# Reshaping a minibinder for Replication factor A protein 3

A binder at this site on Replication factor A protein 3, from Euplotes crassus, faced a mixed chemical problem. The surface set greasy methionine, leucine and aromatic side chains beside amides, charges and exposed loop backbone. Covering nonpolar groups generally favors binding, but a polar group stripped of its water needs a new partner.

Target sequence: MSEEASRELFTPVLKEHLNDFSSSNVIFVGKVKSNDGRTLTLTDSNEDEVSITDFNGDSNITGFVEIRGVSSSDSSIEFKDITQYNSDFNLNQYEDMLKYGHKMNKDCLLP

Starting minibinder, 81 residues long: NEEEMDEDEIERKLEKLEEYLEKLFSKYPPDEKDEDAKEFIEFRRMVEAILELARNGGRRMAQSFLKNVAEKLKEIAEKEQ

Here is the predicted structure of the unmutated complex.
């Protein structure tokens, strides 16, 4: 079902990169803060919020998730797909690696 | 194996790479004593983060990162020719 979607170019980003990738396919990883029906709210390791709009996944989603979607502002993503991570996931470690990829080693980590 | 790796294969390759790097760095503590040591430390941290990602549900993204790392290593090997 989603095997062809894995070949589309989605760029892993931090919240600080969302505006630079406006209207582009992105991957955002964060912790679920709330779900009010059509909007899923995530936080990054700095407690800053990112809103996932047009969310249509399970209402009982909690913990750490990977969101694939379209960046629509500096704090929002239009939903395409979600993957649940384990509750022990180290978000800070992931974010540190991604900072390196965007600043120092783009060719190693990013398409 | 060229387009898609299963989760177990990804983990095995990352674990072998981490073990290899640990043996190389057992002689060098993590500091700025040597520029080559700094590069290996940064590379090891990246491998550990990719492995953590694969083990915690981010298998698709970890596979993509592993592919990029493998392509970089291939470029290095070709320069050594």
């Amino acid at each position: 079902m989603s095997e062809e979607a894995s070949r589309e170019l989605f760029t892993p980003v931090l919240k600080e990169h969302l505006n630079d990738f406006s209207s582009s396919n992105v991957i955002f990883v964060g912790k679920v803060k709330s779900n009010d029906g059509r909007t899923l709210t995530l936080t990054d390791s700095n407690e800053d919020e990112v809103s996932i709009t047009d969310f249509n996944g399970d209402s009982n989603i909690t913990g750490f998730v990977e969101i694939r979607g379209v960046s629509s502002s500096d704090s929002s993503i239009e939903f395409k797909d979600i993957t649940q991570y384990n509750s022990d996931f180290n978000l800070n470690q992931y974010e540190d690696m991604l900072k390196y990829g965007h600043k120092m080693n783009k060719d190693c980590l990013l398409p | 194996n060229e387009e898609e790796m299963d989760e177990d294969e990804i983990e095995r390759k990352l674990e072998k790479l981490e073990e290899y790097l640990e043996k190389l760095f057992s002689k060098y503590p993590p500091d700025e004593k040597d520029e080559d040591a700094k590069e290996f430390i940064e590379f090891r941290r990246m491998v550990e983060a990719i492995l953590e990602l694969a083990r915690n549900g981010g298998r698709r993204m970890a596979q993509s990162f592993l592919k990029n790392v493998a392509e970089k290593l291939k470029e290095i090997a070709e320069k050594e020719q």

Every structure and outcome here was predicted by computer, and none came from an assay. The starting binder met the target with its second and third helices. At each step, a script made one or two changes to the baseline, meaning the best design so far.

Step 1. E3Q changed a binder loop residue with no stable target contact, and I50Y changed a helix 2 residue that grazed the target's M97. Predicted affinity after the pair was greatly reduced, and the baseline stood. The variant could not be placed on the target with confidence, so its contacts were unknown. Tyrosine may have been too bulky, though neither change was tested alone.

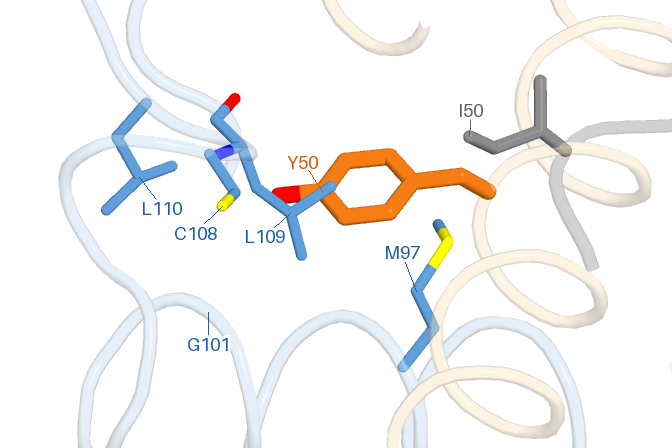
I50Y, overlaid on the earlier design's pose near target M97, G101, C108, L109 and L110, with the old side chain gray, the new one orange and the target's residues blue. These views use one predicted model apiece and draw its polar contacts as dashes; the text follows the consensus of the predictions, so the two can differ.

Step 2. R55I and N56H changed neighbors in helix 2 whose backbones hydrogen-bonded to the target's N86; N56 also rested against target N86 and F89. The sequence containing both was predicted to bind more loosely and was dropped. Both backbone bonds survived, and H56 added a contact with target D88, so the contacts did not explain the loss.

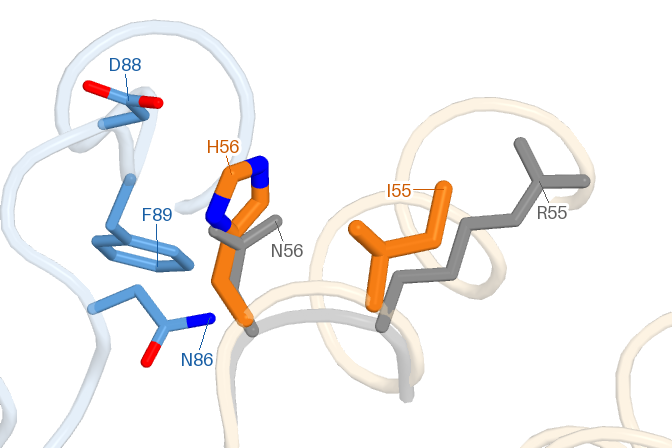
N56H and R55I beside target N86, D88 and F89.

Step 3. F65I replaced a helix 3 ring that lay against the target's P12, M97 and L109. Following this change, predicted binding was enhanced, and the variant became the baseline. I65 touched only M97, and binder M46 lost target L109. However, binder N68 gained a hydrogen bond to the backbone of target L110, and binder V69 met target C108. The smaller side chain may have let helix 3 settle closer to that stretch.

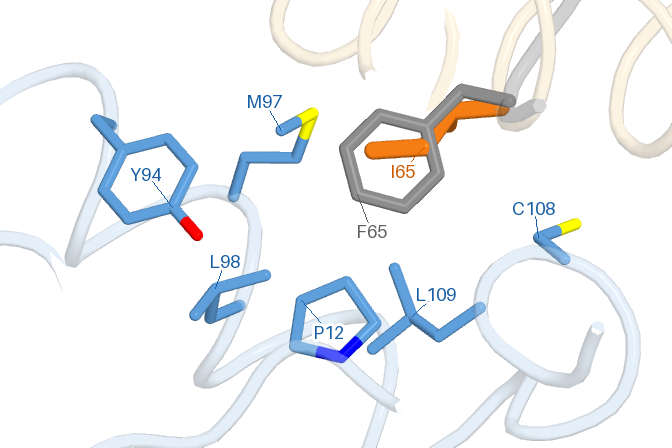
F65I among target P12, Y94, M97, L98, C108 and L109.

Step 4. K67F changed a helix 3 lysine that made no lasting contact with the target. The result was a looser predicted binder than the baseline, and was set aside. Phenylalanine found no partner either. Perhaps a greasy ring suited the binder's own surface less well than a charge did.

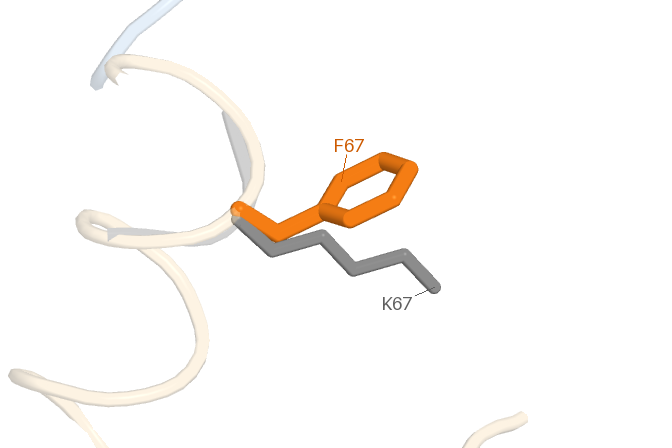
K67F, with no target residue near enough to draw.

Step 5. A49F enlarged a helix 2 alanine nestled against the target's Q93 and M97. In terms of predicted binding, it was a large setback, and alanine stayed. The ring kept both contacts and reached target Y94, while binder R60 and K72 formed salt bridges with target D81 and D107, respectively. Despite these additions, the ring probably crowded a spot where the two helices approached closely.

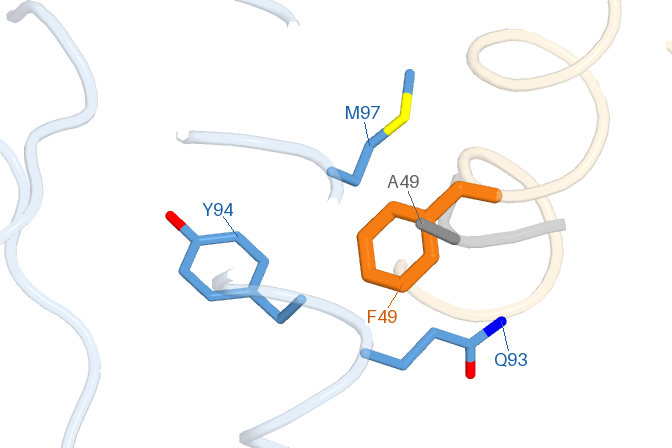
A49F beside target Q93, Y94 and M97.

Step 6. E52S shortened a helix 2 glutamate that, in this baseline, lay against the target's F89 and N90 and hydrogen-bonded to the N90 backbone. Computed affinity afterward was essentially unchanged, and E52 remained. Serine hydrogen-bonded to target Q93 instead, so one polar interaction seemingly stood in for another.

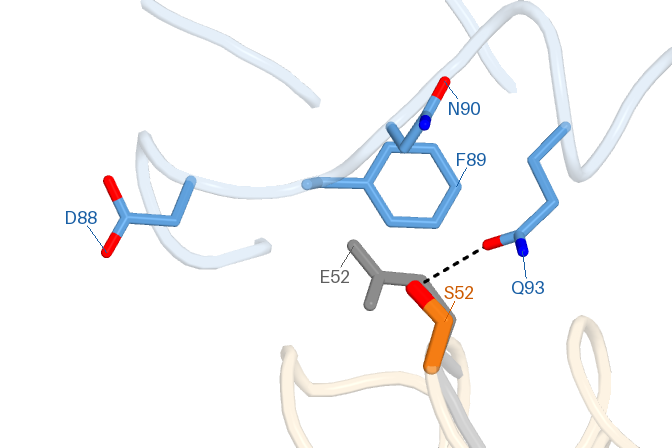
E52S near target D88, F89, N90 and Q93.

Step 7. E52F replaced that same glutamate beside the target's F89 and N90, while R55A trimmed the arginine whose backbone bonded to target N86. The sequence containing them was predicted to bind far more loosely and was discarded. F52 touched target F89, Q93, Y94 and M97, but A55 only brushed N86. Binder L53 lost target F89, and binder N68 and K72 lost their links to target L110 and C108. The ring may have levered the binder out of position, although R55A could have shared the blame.

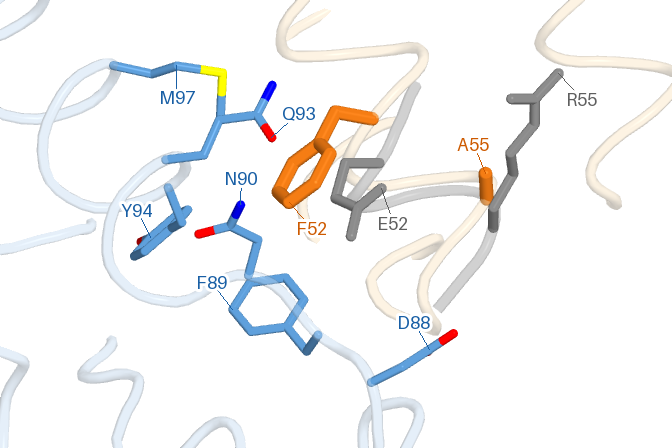
E52F and R55A, with target D88, F89, N90, Q93, Y94 and M97.

Step 8. N56H was paired with L73I, at a helix 3 position lacking stable target contact. Binder N56 had touched the target's N86 and F89, bonding to N86 through both backbone and side chain. Following these changes, modelled binding was enhanced, and both entered the baseline. H56 gave up the side-chain bond, kept the rest and reached target D88. Its ring may have covered this loop better, or I73 may have improved the binder's own packing. Since N56H had also appeared in the weaker pair of step 2, it could not claim the credit alone.

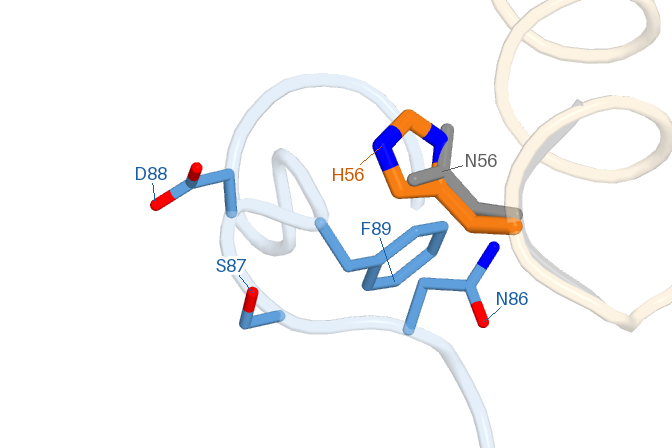
N56H beside target N86, S87, D88 and F89.

Step 9. A49R put a long, charged side chain in place of the methyl group facing the target's Q93 and M97. The resulting design was predicted to be a far looser binder and was not kept. Arginine retained only M97, and binder E52 lost its hold on target F89 and N90. As with phenylalanine, there seemed to be too little room.

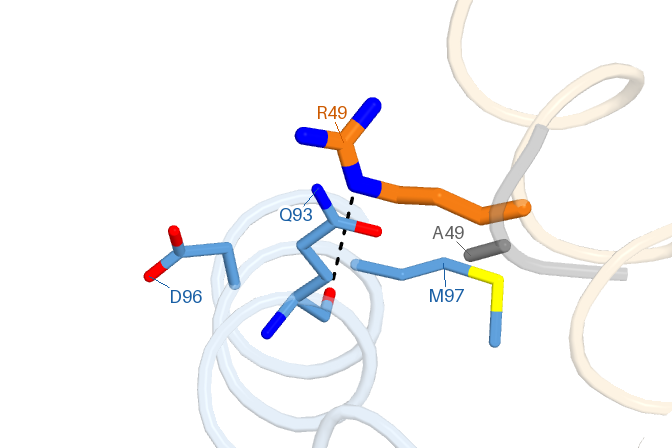
A49R near target Q93, D96 and M97.

Step 10. A49G removed the methyl group that met the target's Q93 and M97, and R55K changed the residue whose backbone bonded to target N86. For predicted binding, the pair was a move backward, and the baseline held. K55 preserved the bond, but G49 hardly reached M97. Contact with target Y100 passed from binder M46 to R45, and binder E42 hydrogen-bonded to target N105, suggesting that helix 2 had shifted.

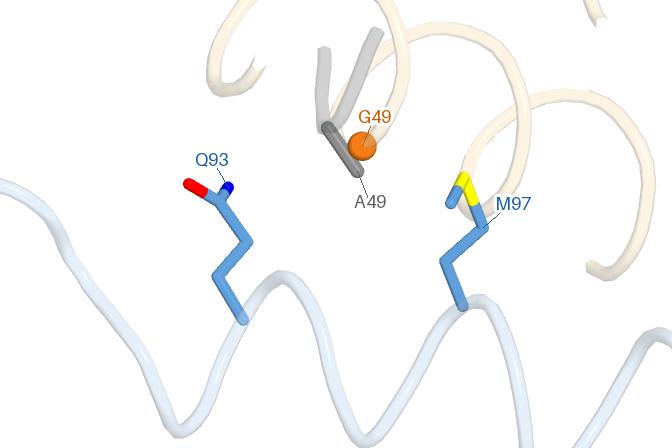
A49G opposite target Q93 and M97.

Step 11. A49G, again opposite the target's Q93 and M97, came with G58N, at a binder loop glycine that skimmed target E66 and Y85. Predicted affinity after these changes was reduced, and neither was retained. N58 hydrogen-bonded to E66 and leaned on Y85, and binder E42 gained a salt bridge with target K103. But G49 made only glancing contact, binder M46 lost M97, and binder R55 lost its bond to target N86. Those losses apparently outweighed the gains.

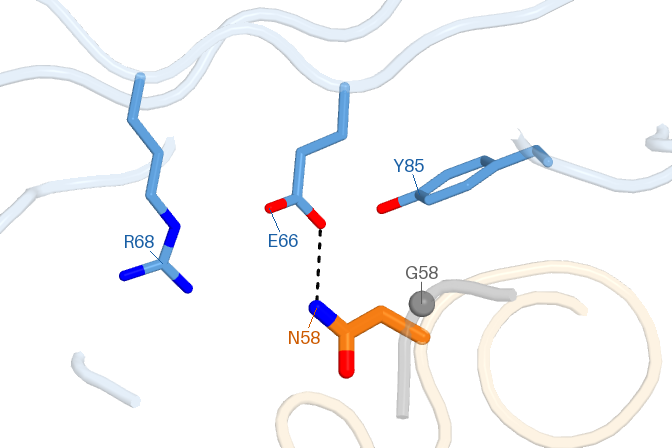
G58N near target E66, R68 and Y85.

Step 12. A49G alone took away the methyl group beside the target's Q93 and M97. This sequence bound more loosely in the prediction, so A49 stayed. Glycine scarcely met M97, and binder R45 again replaced M46 against target Y100. With the change isolated, the likely costs were lost packing and glycine's weak tendency to form helices.

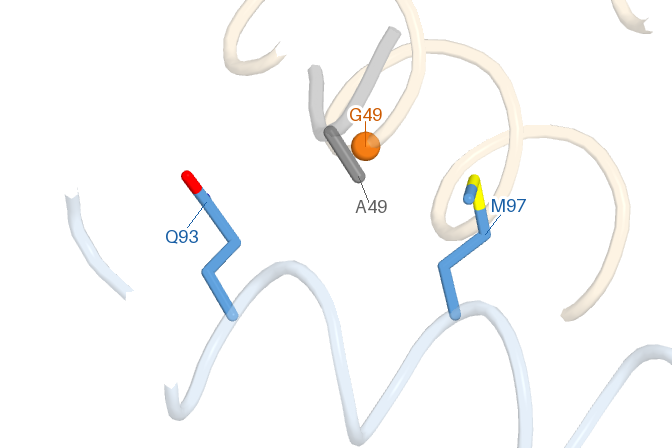
A49G beside target Q93 and M97.

Step 13. L21V, at a helix 1 position without stable target contact, accompanied A49G at the alanine facing the target's Q93 and M97. Following the pair, predicted binding was sharply reduced, and the baseline was kept. V21 made no lasting contact, G49 grazed M97, and binder M46 lost target Y100. The drop exceeded that for A49G alone, suggesting that L21 helped support the binder's fold.

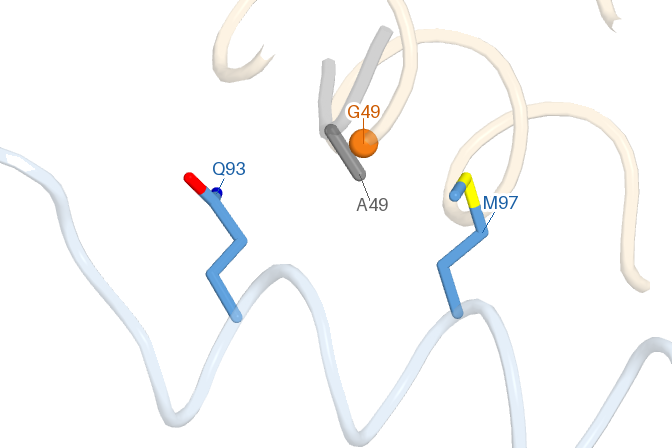
A49G, with target Q93 and M97 drawn.

Step 14. R44L changed a helix 2 arginine that had no regular partner on the target. The result was predicted to be about as tight a binder as the baseline, which stayed in place. Leucine did not engage the target either, which probably explained the tolerance.

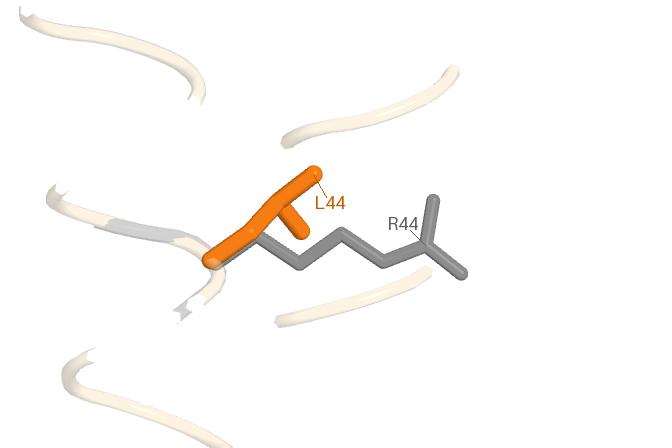
R44L, with no target residue within drawing distance.

Step 15. M61Q changed a helix 3 methionine lying among the target's P12, I27, E66 and Y94. In terms of predicted binding, it was neither a clear gain nor a clear loss, and M61 was retained. Glutamine still touched P12, I27 and Y94, and hydrogen-bonded to target E66, Y85 and Y94. Those bonds may have just repaid the cost of taking an amide out of water.

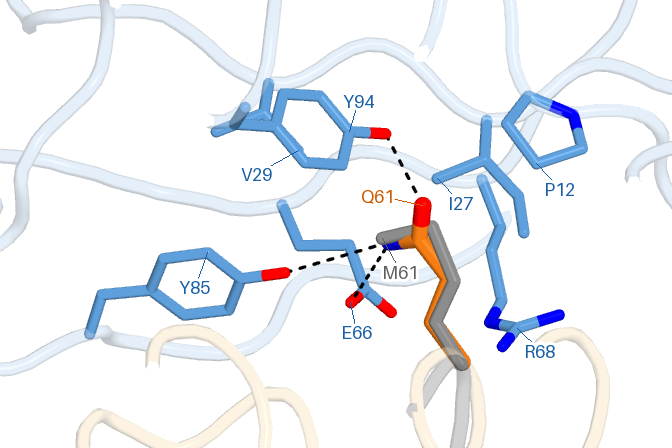
M61Q among target P12, I27, V29, E66, R68, Y85 and Y94.

Step 16. Y28F altered a binder loop residue with no persistent target contact, and K72M replaced a helix 3 lysine resting on the target's C108. Computed affinity after the pair was reduced, and both were dropped. F28 remained unengaged, M72 merely brushed target N105, and binder V69 also lost C108. A weaker hold on C108 was a plausible cause, though Y28F may have contributed.

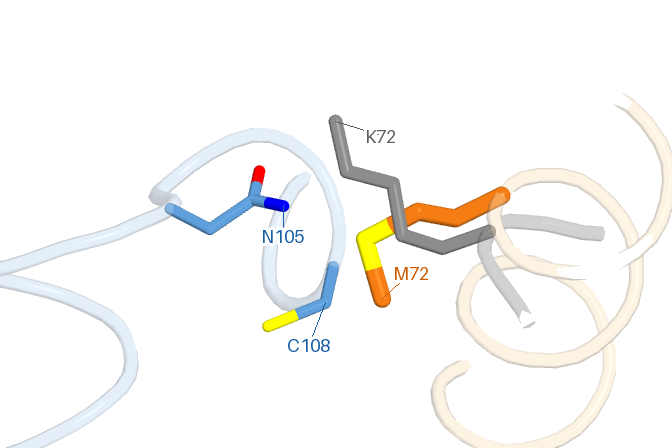
K72M near target N105 and C108.

Step 17. E48K reversed the charge of a helix 2 residue in faint contact with the target's Q93. The sequence containing it was predicted to bind with much the same tightness and was not adopted. Lysine stayed just as peripheral, and a new salt bridge between binder E2 and target R7 brought no evident benefit.

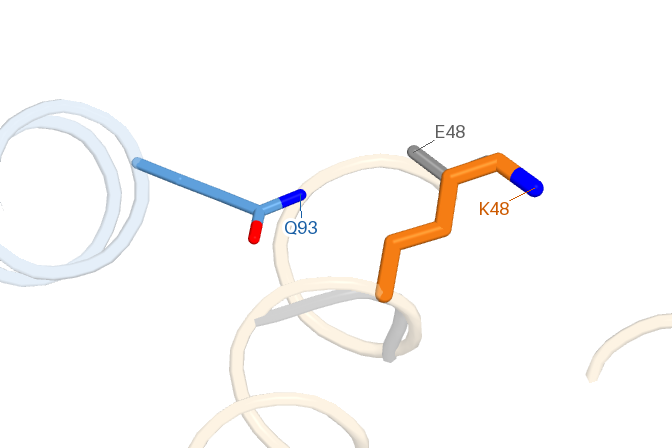
E48K beside target Q93.

The best design was the baseline set in step 8, carrying N56H, F65I and L73I. It was predicted to bind far better than the starting design, and its interface was modelled with confidence.

Final sequence: NEEEMDEDEIERKLEKLEEYLEKLFSKYPPDEKDEDAKEFIEFRRMVEAILELARHGGRRMAQSILKNVAEKIKEIAEKEQ

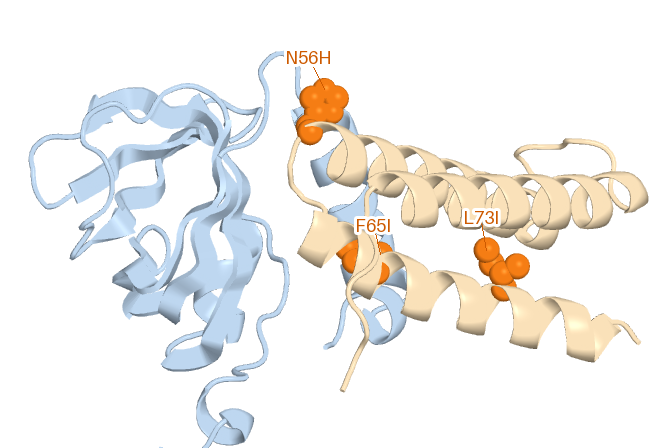
The whole final complex, with the target pale blue, the binder pale orange and the side chains changed by N56H, F65I and L73I as orange spheres.

Overall, the predictions favored a closely fitted nonpolar center. Binder M46, A49 and I65 gathered around target M97, while binder L53 covered target Y85, F89 and Y94. Position 49 did best as alanine, ahead of glycine and far ahead of phenylalanine or arginine, and position 65 preferred isoleucine to phenylalanine. Position 61 accepted either methionine or a glutamine with hydrogen-bond partners.

Around that center, the favored design held the target's backbone. Binder E52 bonded to target N90, though a serine bonding to target Q93 served about equally well. Binder R55 and H56 used their own backbones to hold target N86, with histidine favored only in the design that also carried I65 and I73. Binder N68 bonded to the backbone around target C108, which binder V69 and K72 covered. The predictions argued against bulk or glycine at position 49, against combinations that pulled the binder away from target N86 or C108, and against assuming that noncontacting binder residues such as L21 and K67 were free to change.